The target is a DUF7674 domain-containing protein from Dyadobacter.

Target sequence: MITQFQIIGLLKHELPKMNGKAYFSEIPRAFSSIHASIYCLSDFTRKNLESKHFKTARKCFALAEKIYLDGDIMVQLLIERVFIDSLILEKTIKGKNHLETLIPPVLQKIYLTHQEQISPSHT

Starting binder sequence: DELLRLVRRAKRAARKMSDPEQKKSILEYLNDYLESKRNGEYGDLSAYHDSLMEEFARRVIEAAKNQ

This is the structural model for those sequences.
């Protein structure tokens, strides 16, 4: 089971190029660091999609899915409400089709459900 | 105030959990939220973090029922 205590180390090991100083050093408390780390993962994923770095974006999605599937309650909530919701709220028109194609199946269900809550398709 | 009561209820539920690592993780988050809230550390994001904590606290209470 992946807990909050393992997330920063896991992200640094799997995605060493994601290490932005502003993302990890802004907040002194452990939860705020984990929240910022998951937001960082979402932001890094989106930026690689926008830059057409699809191999890196697929790696980010695979890692997010692994974290979700193996995560505890806190980690799962952060993937749902931080990783996924940040993708929905900050997506661009240019990245929309690639985003929906690359999201792994487990996360795609969450993405579609939250997308309807945040940006209903009908109106 | 209503959210603070929900957080306290979630803390009581978490203390009953059998997995020591999960218990520690949950209690640390709940306590960090209370400290950040008390010190005004969320600023403009206070409503966002309150919503996130409400959902988390409800999940903790529900999970404790299933143990």
């Amino acid at each position: 089971m992946i807990t909050q205590f393992q997330i920063i180390g896991l992200l640094k090991h799997e995605l060493p190029k994601m290490n932005g100083k502003a993302y990890f050093s802004e907040i002194p408390r452990a939860f705020s660091s984990i929240h910022a780390s998951i937001y960082c993962l979402s932001d890094f994923t989106r930026k690689n999609l926008e830059s057409k770095h699809f191999k890196t974006a697929r790696k980010c999605f695979a890692l997010a899915e692994k974290i979700y599937l193996d995560g505890d309650i806190m980690v799962q909530l952060l993937i749902e409400r931080v990783f996924i919701d940040s993708l929905i709220l900050e997506k661009t028109i240019k990245g929309k089709n690639h985003l929906e194609t690359l999201i792994p199946p487990v996360l795609q269900k969450i993405y579609l459900t939250h997308q309807e809550q945040i940006s209903p398709s009908h109106t | 105030d209503e959210l603070l009561r929900l957080v306290r209820r979630a803390k009581r539920a978490a203390r009953k959990m059998s997995d020591p690592e999960q218990k520690k993780s949950i209690l640390e988050y709940l306590n960090d939220y209370l400290e950040s809230k008390r010190n005004g550390e969320y600023g403009d994001l206070s409503a966002y973090h309150d919503s996130l904590m409400e959902e988390f606290a409800r999940r903790v209470i529900e999970a404790a029922k299933n143990q």

Every structure and binding effect described here is computed, and none is measured.

## Round 1: position 52

Would Leu52→Phe hurt the binder's grip on the target?

Prediction: No, it should improve it. On binder helix 3, leucine rests against target Leu77 and Arg81. The larger ring keeps both and also reaches target His35 and Leu78, probably filling this largely nonpolar patch better. The variant becomes the template, the best design so far, on which new mutations are made.

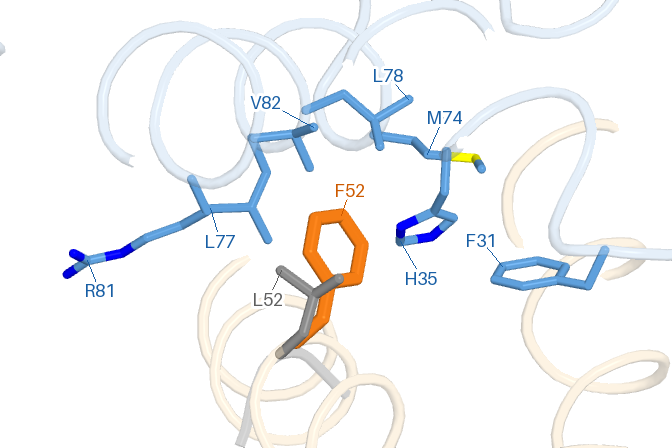
Leu52→Phe, with the old side chain gray, the new one orange, and target residues including His35, Leu77, Leu78 and Arg81 blue. Throughout, dashed lines are the polar contacts of just the one model drawn; the text goes by what most predictions agree on, which may be fewer bonds.

## Round 2: position 42

Would Tyr42→Pro be worth keeping?

Prediction: Yes, modelled binding improves, and proline joins the template. Neither residue makes steady target contact from this loop. The binder shifts, its Glu28 forming a salt bridge with target Arg29 and its Tyr29 hydrogen-bonding to the backbone of target Gln4. Proline may act indirectly by restricting the loop's shape.

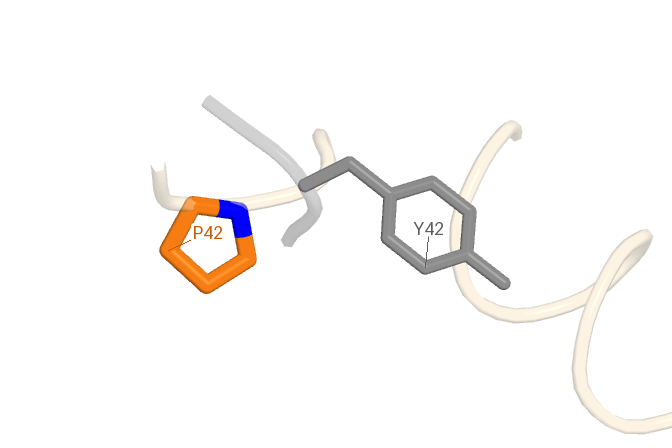
Tyr42→Pro, with the old binder laid onto the new pose and no target residue near enough to draw.

## Round 3: positions 52, 53 and 56

Before we order Phe52→Val + Met53→Val + Phe56→Thr, does it hurt binding?

Prediction: Yes, computed binding suffers badly, so the template stands. Binder Val52 only grazes the target, Val53 loses target Met74, and Thr56 loses target Ile73. Together, the shorter side chains probably leave helix 3 underpacked against the target.

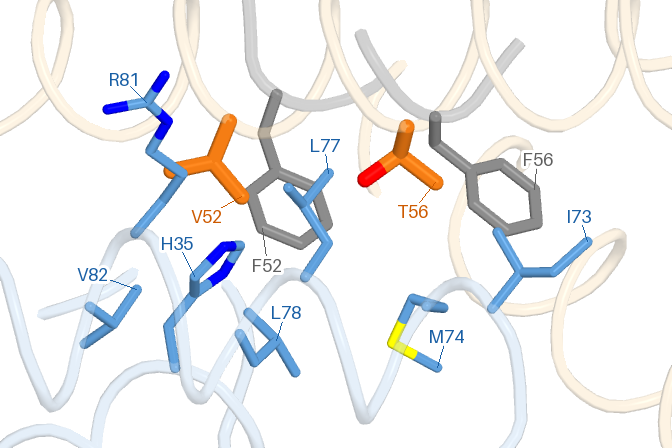
Phe52→Val + Phe56→Thr near target Ile73, Met74, Leu77 and Leu78.

## Round 4: position 56

Would Phe56→Tyr loosen the binder's hold?

Prediction: Yes, it should weaken binding, so it is not kept here. The ring retains target Ile73 and Met74 and adds Leu77, but the salt bridge and backbone hydrogen bond gained in round 2 disappear. Accommodating the hydroxyl may cost this template contacts elsewhere.

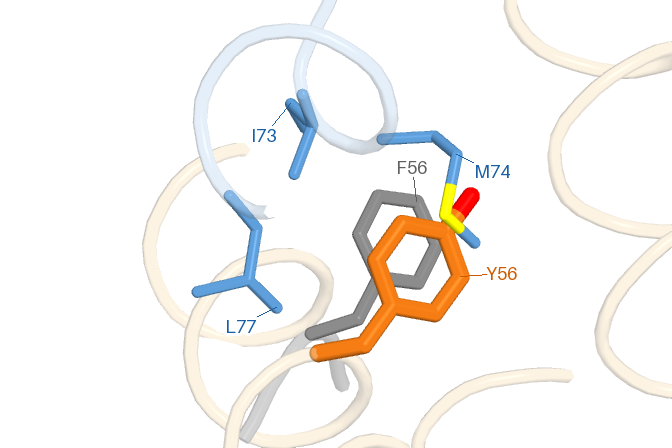
Phe56→Tyr beside target Ile73, Met74 and Leu77.

## Round 5: position 52

Is Phe52→Lys worth adopting?

Prediction: No, expected binding declines sharply. Phenylalanine nestles among target Phe31, Met74, Leu77, Leu78 and Arg81, while the lysine variant cannot be placed reliably. Burying a charge among nonpolar residues, beside an arginine, is probably costly.

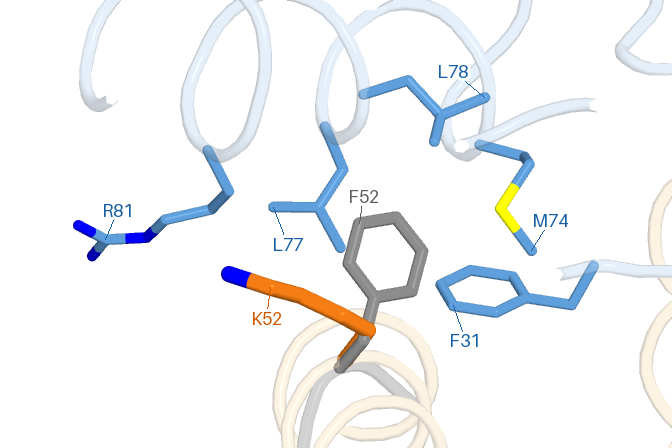
Phe52→Lys laid onto the template's pose, among target Phe31, Met74, Leu77, Leu78 and Arg81.

## Round 6: position 32

Before Asp32→Val goes on the order sheet, does it harm binding?

Prediction: Yes, modelled binding falls steeply, so aspartate stays. On helix 2 it only brushes target Phe5 and Arg29, and valine makes no steady contact. Binder Glu28 also loses its salt bridge, but the faint contacts at position 32 do not explain so large an effect.

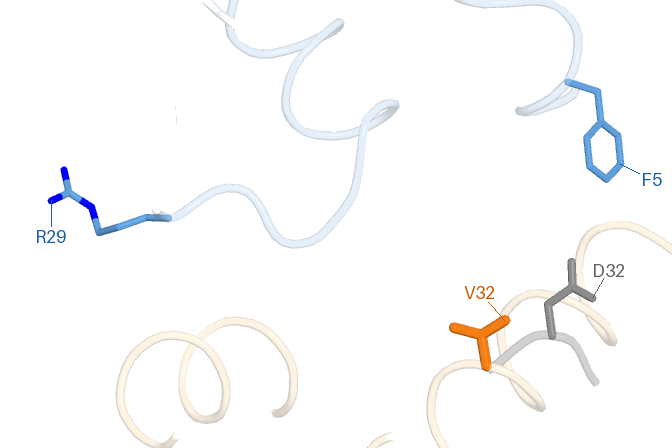
Asp32→Val near target Phe5 and Arg29.

## Round 7: position 28

Would Glu28→Gln hurt the binder's grip?

Prediction: Yes, it should weaken it greatly, and it is dropped. Glutamate on helix 2 lies against target Phe5 and pairs with target Arg29. Glutamine holds neither, and the binder shifts. Their similar size suggests that charge matters in this template.

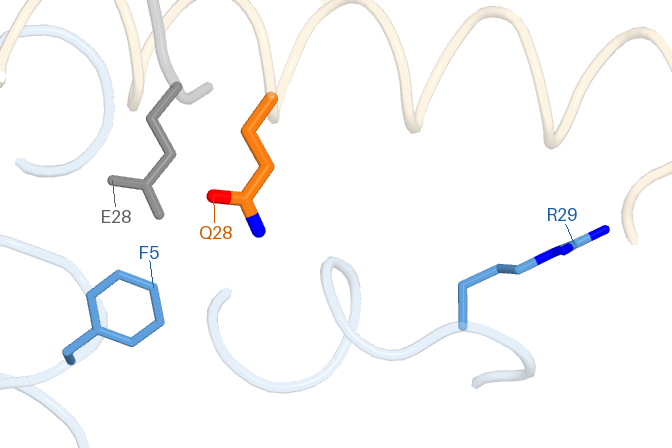
Glu28→Gln near target Phe5 and Arg29.

## Round 8: position 28

Would Glu28→His earn a place in the template?

Prediction: No, computed binding declines. Histidine also loses target Phe5 and Arg29, consistent with the missing negative charge. The contacts leave unclear why it costs less than glutamine.

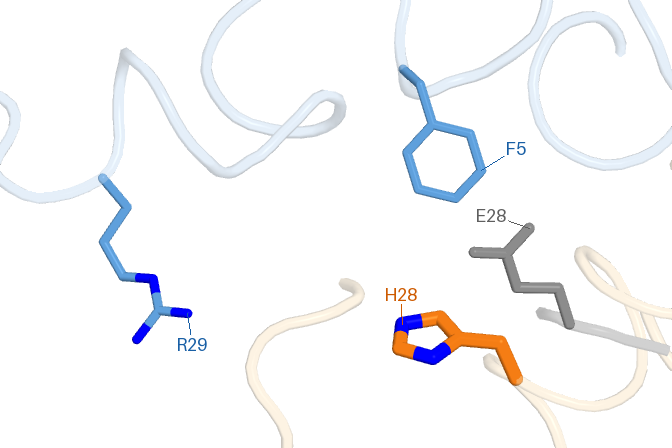
Glu28→His near target Phe5 and Arg29.

## Round 9: positions 45, 52 and 56

Before we order Leu45→Phe + Phe52→Tyr + Phe56→Val, does binding suffer?

Prediction: Yes, a large loss is expected, so none is kept. Along helix 3, position 45 trades target Ser32 and His35 for Phe31, position 52 loses target Met74, and position 56 trades target Ile73 for Leu77. The packing probably fits less well, though no single mutation can be blamed.

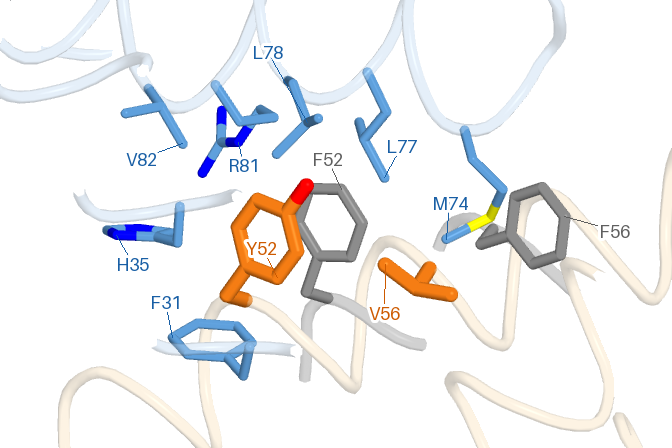
Phe52→Tyr + Phe56→Val near target Phe31, Met74, Leu77 and Arg81.

## Round 10: position 59

Would Arg59→Asn weaken the binder's hold?

Prediction: Yes, by a wide margin, so arginine stays. From helix 3, it lies along target Ile73 and Leu77 and forms a salt bridge with target Glu80. Short, neutral asparagine skims the first two and loses the bridge, suggesting that reach and charge matter.

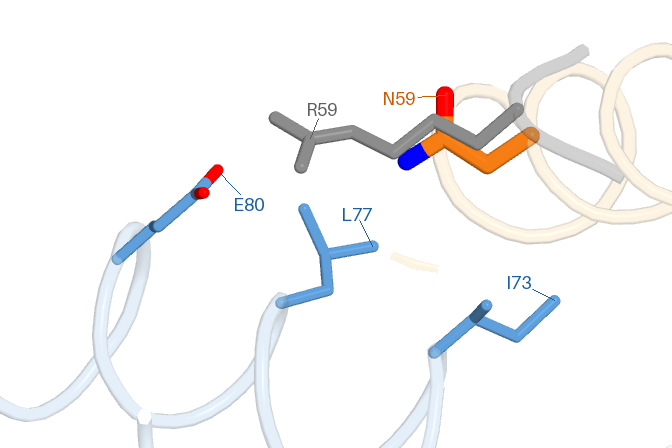
Arg59→Asn beside target Ile73, Leu77 and Glu80.

## Round 11: position 56

Would Phe56→Lys be worth keeping?

Prediction: No, modelled binding drops sharply. The ring covers target Ile73 and Met74, whereas lysine yields no dependable bound arrangement. A charged tip probably suits this greasy surface poorly.

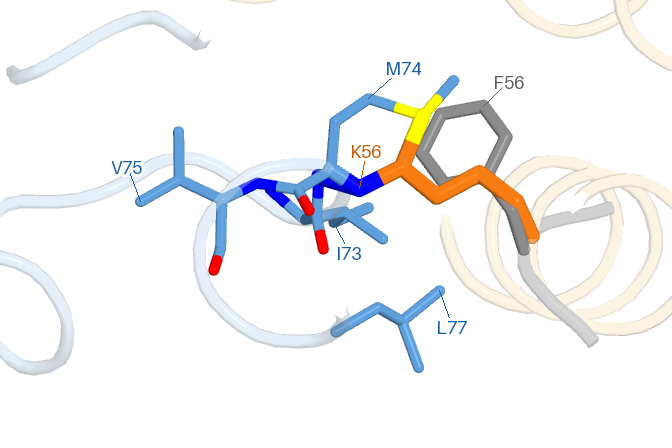
Phe56→Lys with target Ile73, Met74, Val75 and Leu77.

## Round 12: position 59

Before Arg59→Phe is ordered, does it hurt binding?

Prediction: Yes, expected binding suffers greatly, and the template stands. Where this variant sits is uncertain. A ring might cover target Ile73 and Leu77, but it cannot replace arginine's salt bridge to target Glu80.

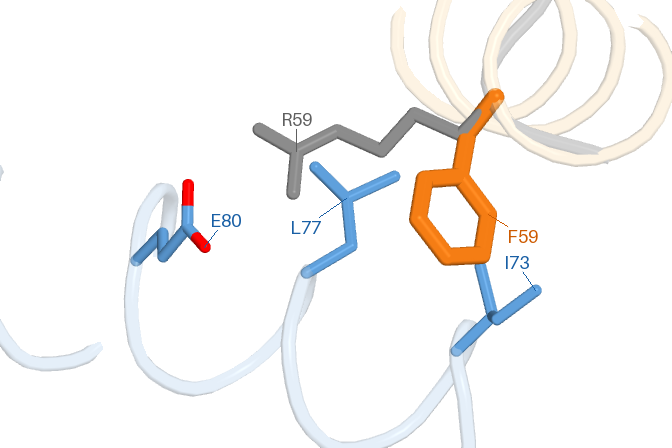
Arg59→Phe laid onto the template's pose, beside target Ile73, Leu77 and Glu80.

## Round 13: positions 19, 29 and 56

Would Asp19→Asn + Tyr29→Asn + Phe56→Tyr hurt the binder's grip?

Prediction: No, it should improve it, and all three enter the template. Loop position 19 loses a faint contact with target Met1. On helix 2, binder Tyr29 touches target Gln4, Phe5, Asp72 and Met74, while the smaller Asn29 just hydrogen-bonds to Gln4 and rests on Met74. Binder Tyr56 adds target Leu77.

Phe56→Tyr alone lowers predicted binding in round 4, so its companions apparently offset or change its effect. Binder Glu28 also loses its salt bridge, which this combination can evidently spare.

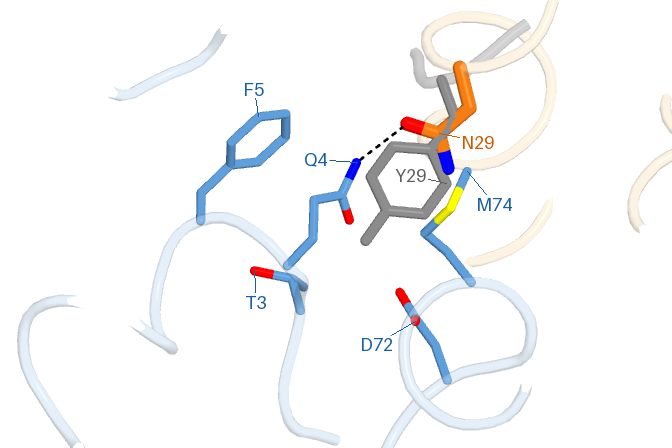
Tyr29→Asn among target Thr3, Gln4, Phe5, Asp72 and Met74.

## Round 14: positions 29, 45 and 49

Is Asn29→Phe + Leu45→Tyr + His49→Phe worth adopting?

Prediction: No, computed binding declines steeply. Position 29 loses its hydrogen bond to target Gln4. On helix 3, position 45 leaves target Ser32 and His35 for Pro28, while position 49 keeps target Phe31 and adds Ile27 and Pro28. Binder Tyr48 loses its hydrogen bond to the backbone of target Arg81. The new packing apparently fails to repay these losses.

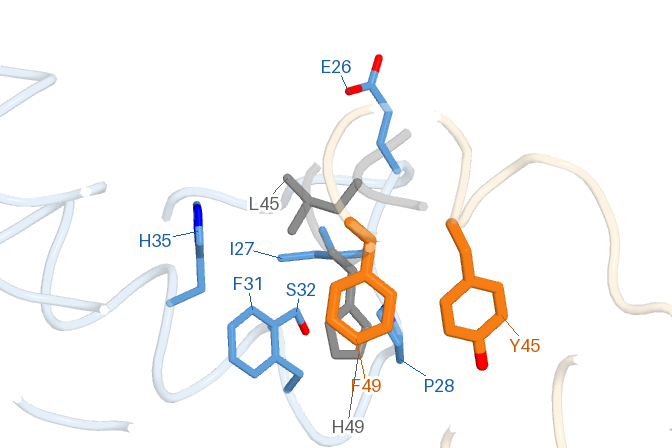
Leu45→Tyr + His49→Phe near target Ile27, Pro28, Phe31, Ser32 and His35.

## Round 15: position 29

Before we order Asn29→Asp, does it harm binding?

Prediction: Yes, modelled binding suffers heavily, so asparagine stays. Both residues hydrogen-bond to target Gln4 and touch target Met74, so the contacts do not explain the loss. Partly burying a charge is one possible cost.

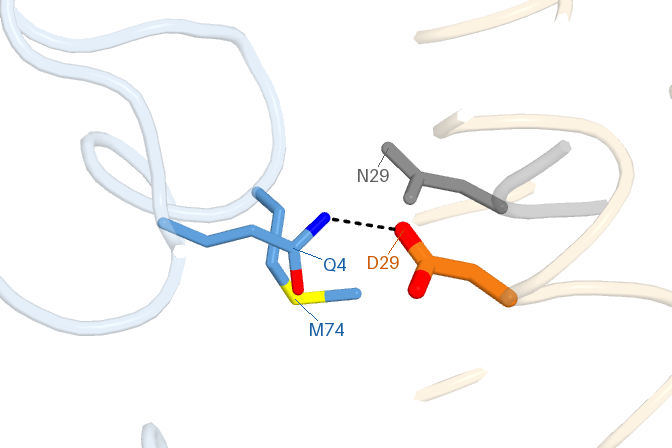
Asn29→Asp beside target Gln4 and Met74.

## Round 16: positions 41, 52 and 55

Would Glu41→Asp + Phe52→Gly + Glu55→Asp loosen the binder's hold?

Prediction: Yes, severely, and all three are dropped. The binder shifts, and loop position 41 loses its light touch on target Phe31. Binder Gly52 merely grazes target Leu77, while Asp55 on helix 3 retains the salt bridge to target Arg81. Losing the ring is a plausible cause, though it is not isolated here.

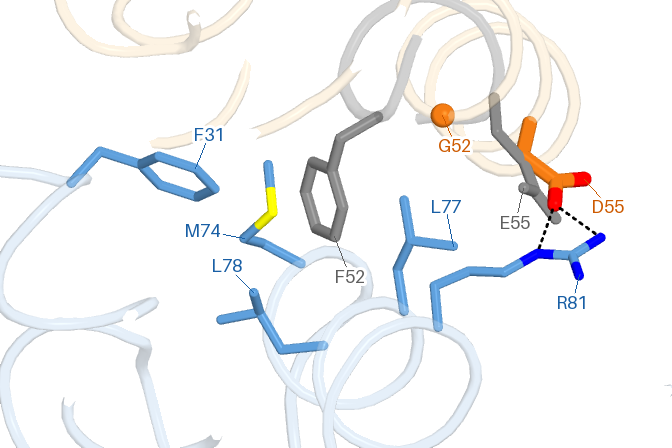
Phe52→Gly + Glu55→Asp near target Phe31, Met74, Leu77, Leu78 and Arg81.

## Round 17: position 29

Would Asn29→Arg be worth keeping?

Prediction: No, expected binding falls sharply. Arginine keeps target Gln4 and Met74, but the binder moves and its Leu45 loses target Ser32 and His35. Together with round 15, this suggests that the site tolerates neither charge well.

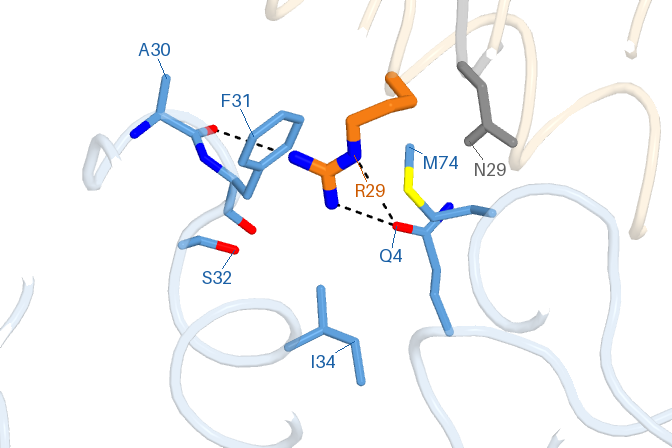
Asn29→Arg near target Gln4, Phe31, Ser32 and Met74.

## Round 18: positions 41, 45 and 49

Before Glu41→Asn + Leu45→Ile + His49→Ser is ordered, does it hurt binding?

Prediction: Yes, computed binding suffers, so the template stands. Positions 41 and 49 let go of target Phe31, position 45 leaves target Ser32 and His35, and binder Tyr48 loses contacts too. This end of helix 3 probably sits less snugly.

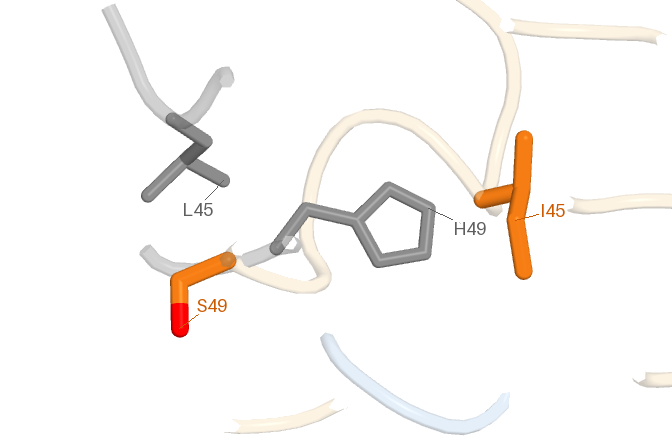
Leu45→Ile + His49→Ser, with the old binder laid onto the new pose and no target residue near enough to draw.

## Round 19: position 55

Would Glu55→Val hurt the binder's grip?

Prediction: No, binding should hold about steady, and the template is unchanged. Valine still lies against target Leu77 and Arg81. It gives up the salt bridge to Arg81 but also removes a negative charge near target Glu80, and the two effects may cancel.

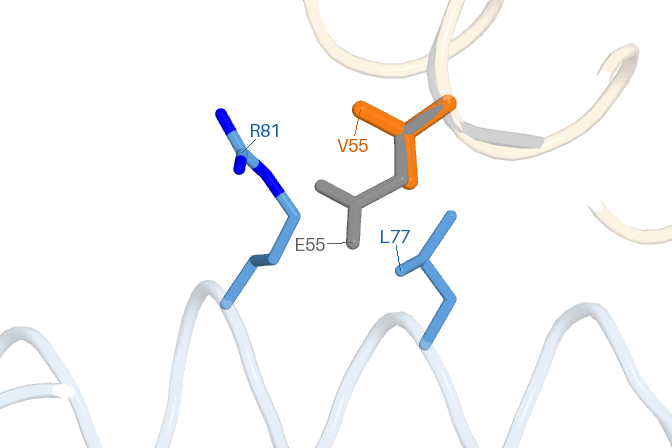
Glu55→Val beside target Leu77 and Arg81.

## What the predictions favor

The best design carries Asp19→Asn + Tyr29→Asn + Tyr42→Pro + Leu52→Phe + Phe56→Tyr. It is predicted to bind far better than the start, with a confidently modelled interface.

Final binder sequence: DELLRLVRRAKRAARKMSNPEQKKSILENLNDYLESKRNGEPGDLSAYHDSFMEEYARRVIEAAKNQ

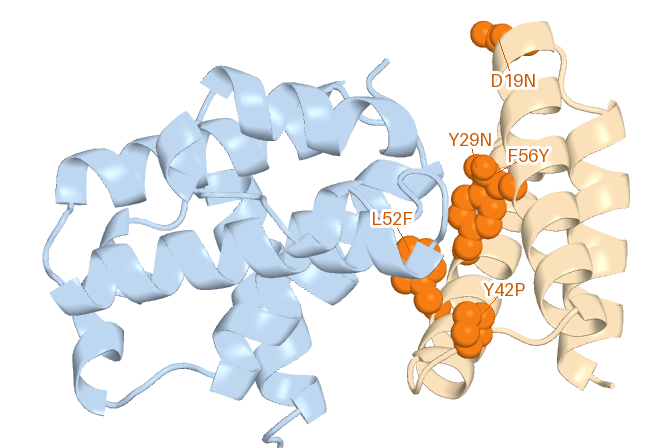
The final complex, with the target pale blue, the binder pale orange and the side chains that differ from the start as orange spheres.

The predictions favor an interface carried by binder helix 3. Phenylalanine is the best residue tried at position 52, set among target Phe31, Met74, Leu77, Leu78 and Arg81. Position 56 suits an aromatic ring over target Ile73 and Met74, with tyrosine coming out ahead only alongside binder Asn19 and Asn29. Position 59 favors arginine, long and positive enough to pair with target Glu80.

Binder Leu45, Tyr48 and His49 extend the packing across target Phe31, Ser32 and His35, though none is tested alone, and position 55 accepts glutamate or valine. Beyond that helix, the predictions favor neutral, polar asparagine at position 29, facing target Gln4, and proline at loop position 42.

They disfavor lysine at 52 or 56, shrinking those rings, replacing binder Arg59, and either charge at 29. In the template where they are tried, substitutions of binder Glu28 and Asp32 also lower predicted binding, so even residues at the edge of the interface deserve care.